# Tuning a nanobody against dynein light chain

The target is a eukaryotic dynein light chain: MNSESKPILKASDISDKLREEIFQITQQAISSNELERDMASTIKKQLDTQFGPTWHVIVGKNFGSYVTHEKGYFLYFYIGPLAFLVFKTA

The starting nanobody, numbered sequentially along its chain: EVQLVESGGGLVQPGGSLRLSCAASGFTFSDYVMAWFRQAPGKEREGVSGILTFINKTYYADSVKGRFTISSDNAKNTVYLQMNSLRPEDTAVYYCARLKAIYEGEIDPENADYWGKGTLVTVSS

Co-folded model of the target and the binder:
């Protein structure tokens, strides 16, 4: 049921439409994968397919981050206990 | 090796129905968009319908919306095109394709990296 938990937004620079599409992809990736690494790989591949490269995805429970991203293409949120850092470069 | 094998083509009267199948093998099915294209005699190949198999998101050309339904059976690595209310202008060779991308919902042949051999659909009275 964690894939049905509503995302909790922590930071963003992204359109509402793209944010909601990323949430949908992420919820499916959680339901389809047990490992955080596999969730990240799945989300990244789906975003590259639909919106063009180059996306980067980090999934975990406890991490620091500092990244440079393309303007309008940054999203940091939680679903249940997992944090998702999603951003695009180039 | 990647293989896409279409079946289900044939001759049908206007108003009739056909169901096309595309059996896929040699790749991770959920990583790609599967699509149907068609090419009528003397015309360029055009996108008909696509499906993003991971989340079952579907796309249709305006000319077929409401009449055609794309679906997939991910357990069988198979994509279907249910074609209803067929018209003579639907006469074409129908191709299954694997797409690397579907930017802004465009079913673009330049994004296809593998094609089936095609199955002929003829709609005539």
């Amino acid at each position: 049921m964690n894939s049905e938990s509503k995302p909790i937004l922590k930071a963003s620079d992204i359109s509402d439409k793209l944010r909601e599409e990323i949430f949908q992809i992420t919820q499916q990736a959680i339901s389809s994968n047990e490992l955080e690494r596999d969730m990240a790989s799945t989300i990244k591949k789906q975003l590259d397919t639909q919106f063009g490269p180059t996306w980067h995805v980090i999934v975990g429970k406890n991490f620091g981050s500092y990244v440079t991203h393309e303007k309008g293409y940054f999203l940091y949120f939680y679903i249940g206990p997992l944090a998702f850092l999603v951003f695009k470069t180039a | 090796e990647v293989q896409l094998v279409e079946s289900g083509g044939g001759l049908v009267q206007p108003g009739g129905s056909l169901r096309l199948s595309c059996a896929a093998s040699g790749f991770t099915f959920s990583d790609y968009v599967m699509a149907w294209f068609r090419q009528a005699p003397g015309k360029e190949r055009e996108g008909v319908s696509g499906i993003l198999t991971f989340i079952n998101k579907t796309y249709y050309a305006d000319s077929v919306k409401g009449r055609f339904t794309i679906s997939s059976d991910n357990a069988k690595n198979t994509v279907y095109l249910q074609m209803n209310s067929l018209r003579p202008e639907d006469t074409a060779v129908y191709y299954c394709a694997r797409l690397k991308a579907i930017y802004e919902g465009e079913i673009d042949p330049e994004n296809a990296d593998y094609w089936g051999k095609g199955t002929l659909v003829t709609v005539s009275s």

Every structure and outcome here is a computed prediction, and none has been checked at the bench.

## Trial 1

For the F54L+Y59Q+Y103K variant, predicted affinity falls sharply, and no reliable pose emerges. In the parent, binder F54 (CDR2) rests on target Q28, A29, T42 and Q46, while Y103 (CDR3) covers target T49 through G52. Y59 only grazes target Q50. Losing two well-packed rings probably costs too much, though the effects can't be separated.

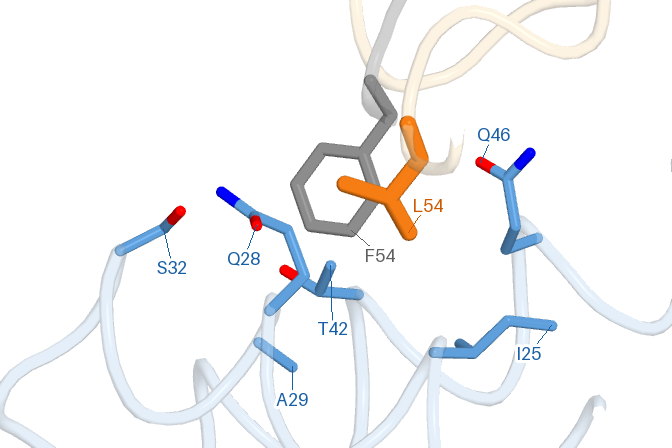
F54L near target Q28, A29, T42 and Q46, with the old side chain gray, the new one orange and target residues blue. Each close-up shows one of several predicted models, with close polar atoms joined by dashes; the discussion ignores those that don't recur across predictions.

## Trial 2

The binder bearing A101Y+Y103I is predicted to stick less well than the parent and has no dependable pose. These CDR3 substitutions put a ring at 101, where alanine only brushes target T49, and remove the well-packed one at 103. The starting design remains the parent.

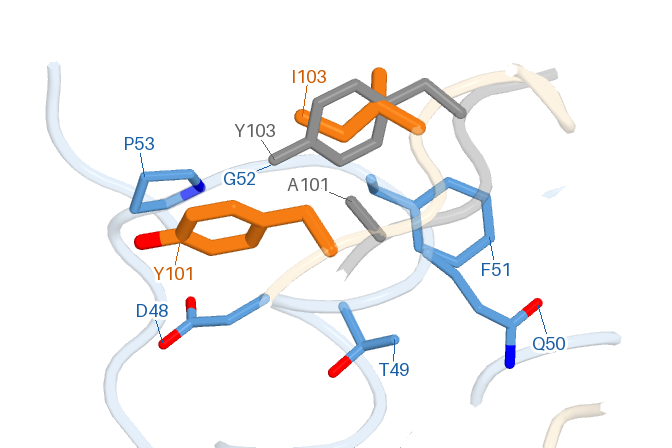
A101Y+Y103I beside target D48 through P53.

## Trial 3

The L52I+A101Y+Y103I variant is predicted to bind more avidly than the parent, and it takes over. Binder I52 (CDR2) reaches target T49 as well as Q50. Y101 lies against target D48 and P53, and I103 keeps F51 and G52.

Elsewhere, binder F54 trades target Q28 and A29 for K45, and I55 meets Q46. Binder E104 gains a backbone hydrogen bond to Q50, while S30 loses its bond to Q46. Only L52I distinguishes this from trial 2, so the beta-branched side chain seems to let the new CDR3 settle.

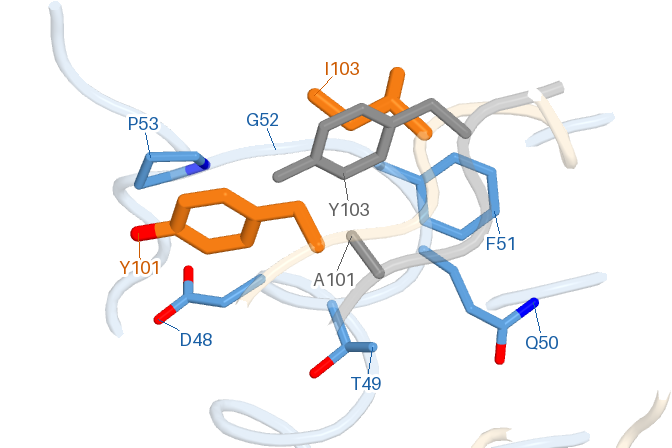
A101Y+Y103I, here accompanying L52I, next to target D48 through P53.

## Trial 4

Carrying K57N+Y59T, the modelled complex appears far less stable than the parent's, with no trustworthy pose. Both original binder residues only skim target Q50, so direct contacts don't explain the drop. The longer side chains may help support CDR2.

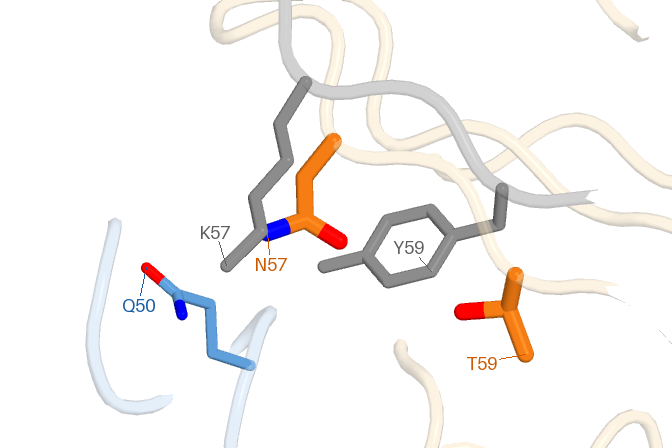
K57N+Y59T near target Q50.

## Trial 5

With N56G, predicted affinity holds about steady. Neither asparagine nor glycine at this CDR2 position makes a lasting contact with the target, which fits the neutral result. The parent keeps N56.

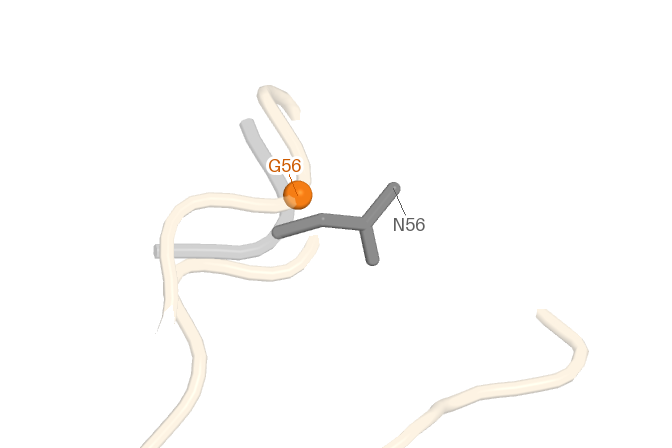
N56G, with no target residue close enough to draw.

## Trial 6

The binder bearing D31S+I52F+F54W is expected to stick far worse than the parent, and its placement is uncertain. Serine can't make the salt bridge that binder D31 (CDR1) forms with target K45. Larger side chains may also crowd the spots where I52 meets target T49 and Q50 and where F54 meets K45 and Q46. Any of the three could be responsible.

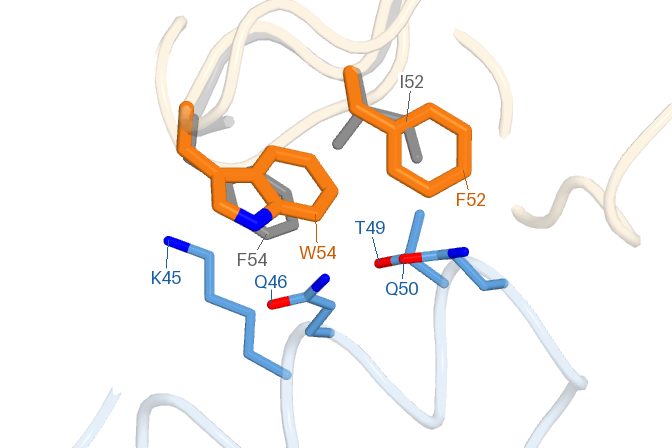
I52F+F54W laid onto the parent's pose, beside target K45, Q46, T49 and Q50.

## Trial 7

The K57T+Y101Q variant is predicted to bind less avidly than the parent. Binder Q101 packs against target T49 but gives up the tyrosine's contacts with D48 and P53, and T57 loses the lysine's light touch on Q50. Binder Y59 gains a hydrogen bond to Q50, apparently too little to compensate. Rings often sit well against proline, so I suspect the lost tyrosine, though it isn't isolated here.

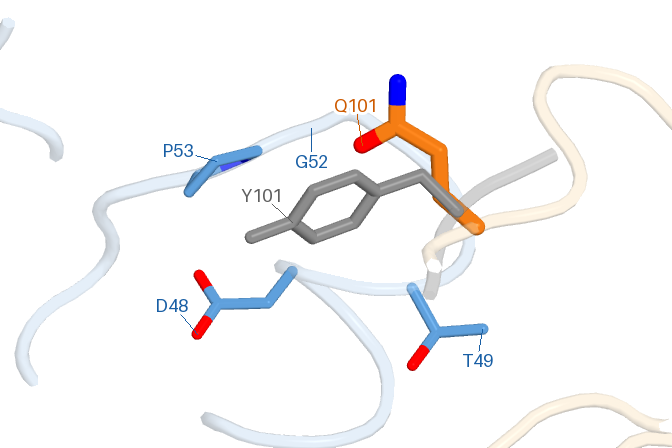
Y101Q with target D48, T49, G52 and P53.

## Trial 8

Carrying Y59F+E104G, the modelled complex appears more stable than the parent's, so both substitutions go forward. The contacts don't show why: binder F59 still just grazes target Q50, and G104 keeps the backbone hydrogen bond to it. Glycine might ease the CDR3 backbone into place, but neither substitution can be credited alone.

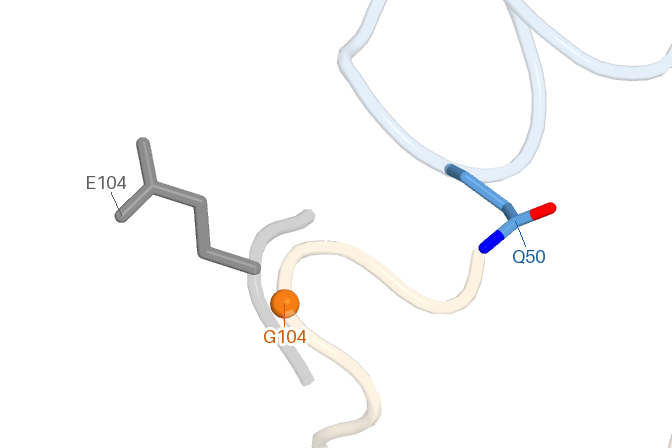
E104G beside target Q50.

## Trial 9

For the I103W variant, predicted affinity drops steeply. The parent's I103 packs against target F51, whereas tryptophan touches Q50, G52 and P53 and loses F51. A compact hydrophobic fit against that phenylalanine seems to be worth more than broader coverage nearby.

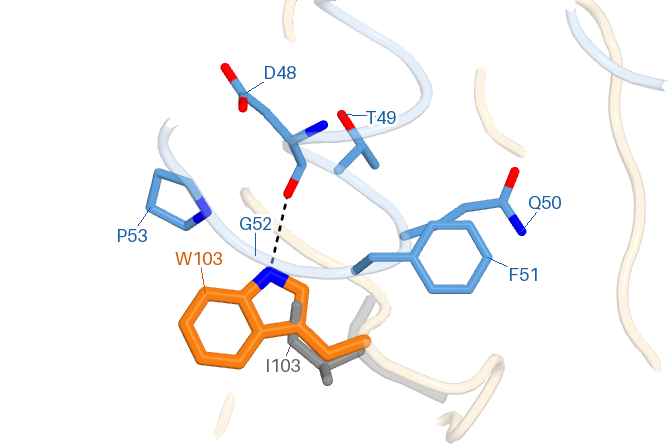
I103W among target D48 through P53.

## Trial 10

The binder bearing Y101W is predicted to stick less well than the parent. Tyrosine lies across target D48, T49 and P53, and tryptophan keeps only the last two. Being aromatic is apparently not enough, and tyrosine's shape or hydroxyl may better suit the edge by D48.

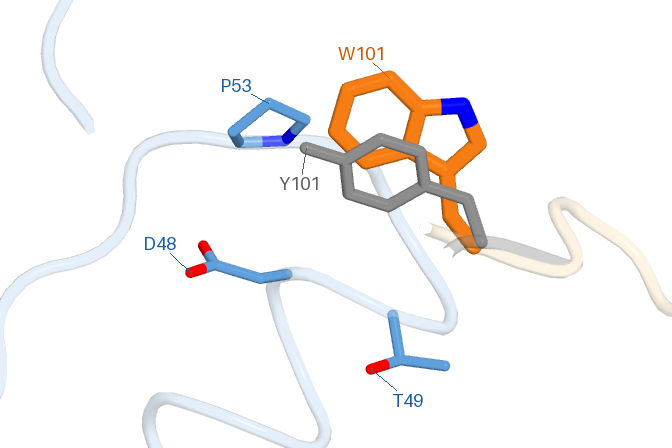
Y101W against target D48, T49 and P53.

## Trial 11

The F59L+I102F variant is expected to bind much less avidly than the parent, and no convincing pose is found. Binder I102 (CDR3) hydrogen-bonds to target T49 backbone to backbone. Phenylalanine could do so in principle, but its bulk may shift the loop. Removing the ring at 59, despite its faint contact with target Q50, could also matter.

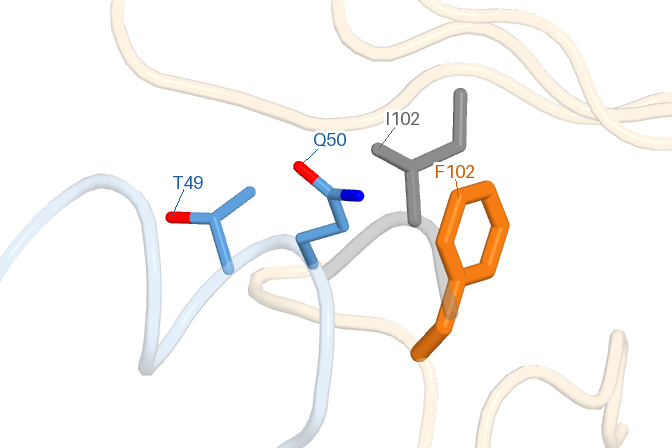
I102F near target T49 and Q50.

## Trial 12

Carrying I103Y+G104E, the modelled complex appears far less stable than the parent's and lacks a settled pose. The parent uses I103 to pack against target F51 and G104 for its backbone bond to Q50. Both substitutions restore starting residues, so what the original loop accommodated seems not to suit the remodelled binder.

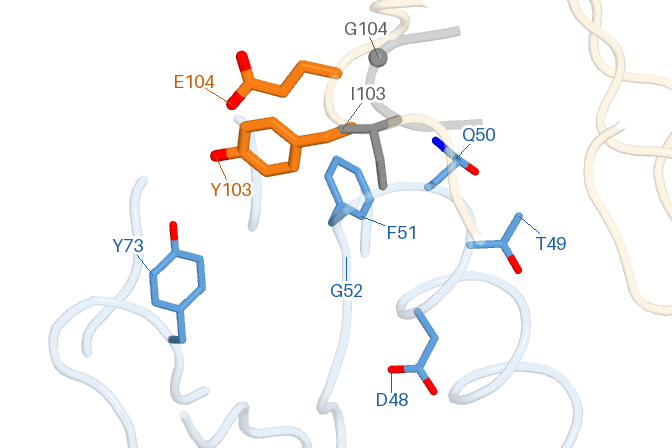
I103Y+G104E near target D48 through G52 and Y73.

## Trial 13

For the I55V variant, predicted affinity improves, making it the new parent. Binder V55 (CDR2) still packs against target Q46, and K57 now rests properly on Q50. Trimming one carbon may let the loop sit closer to the target helix.

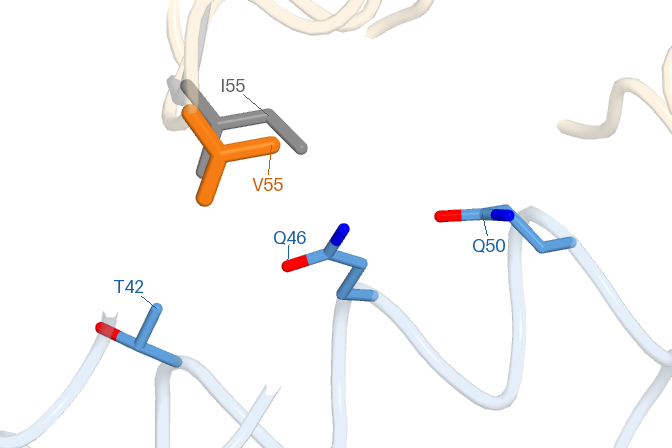
I55V with target T42, Q46 and Q50.

## Trial 14

The binder bearing D31I+K57R is expected to stick far worse than the parent. Binder R57 keeps the packing on target Q50, adds a hydrogen bond to it and forms a salt bridge with E21. I31, however, loses the salt bridge to target K45 and finds no steady replacement. That loss is the likelier cause, although an unfavorable effect of arginine can't be excluded.

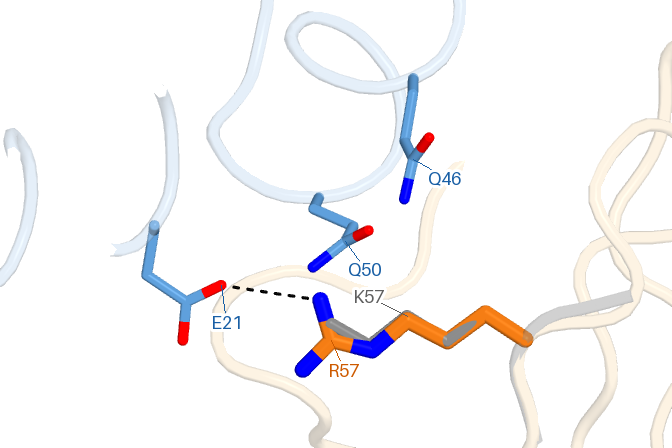
K57R with target E21, Q46 and Q50.

## Trial 15

The I52H+K100D+Y101H variant is predicted to bind far less avidly than the parent, and it can't be placed with confidence. Polar histidines replace binder I52, which packs against target T49 and Q50, and Y101, which covers D48, T49 and P53. K100D reverses a CDR3 charge at a position that only brushes T49. Poorer packing is plausible, but the blame can't be divided.

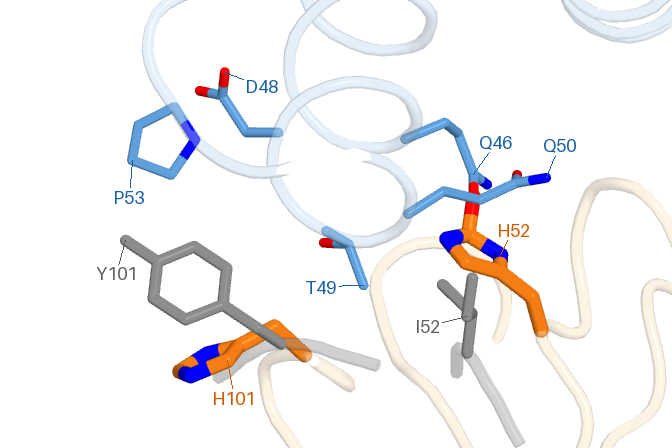
I52H+Y101H near target Q46, D48, T49, Q50 and P53.

## Trial 16

Carrying I52L, the modelled complex appears less stable than the parent's. Leucine keeps target T49 and Q50 and adds Q46, but binder V55 loses its own contact with Q46. Leucine may be displacing its neighbor, and the result agrees with the preference for isoleucine in trials 2 and 3.

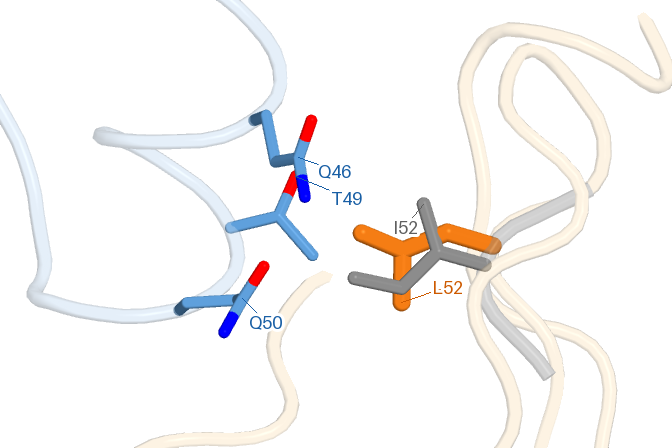
I52L beside target Q46, T49 and Q50.

## What this target wants

The best design comes from trial 13 and carries L52I+I55V+Y59F+A101Y+Y103I+E104G: EVQLVESGGGLVQPGGSLRLSCAASGFTFSDYVMAWFRQAPGKEREGVSGIITFVNKTFYADSVKGRFTISSDNAKNTVYLQMNSLRPEDTAVYYCARLKYIIGGEIDPENADYWGKGTLVTVSS

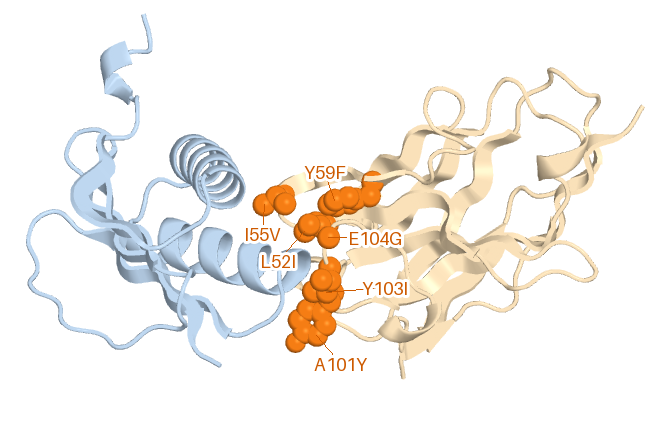
The final complex, with the target pale blue, the binder pale orange and side chains that differ from the start as orange spheres.

This design is predicted to bind far better than the starting nanobody, with moderate confidence in the interface. It grips the helical stretch from target K45 to F51 and the loop just beyond.

In CDR2, the predictions favor beta-branched hydrophobic residues: I52 against target T49 and Q50, and the smaller V55 against Q46. In CDR3, they favor Y101 across target D48, T49 and P53, and a compact I103 against F51. Binder I102 and G104 supply backbone hydrogen bonds to target T49 and Q50.

The predictions also support keeping binder D31 opposite target K45, F54 on K45 and Q46, K57 on Q50, and a ring at 59. That evidence is weaker, since those positions only changed alongside others.

They disfavor tryptophan at 101 or 103 and leucine at 52, and variants that shrink both 57 and 59 or drop the acid at 31 fare poorly. Extra contacts alone are a poor guide here, because several variants gain new ones while losing others and end up with weaker predicted binding.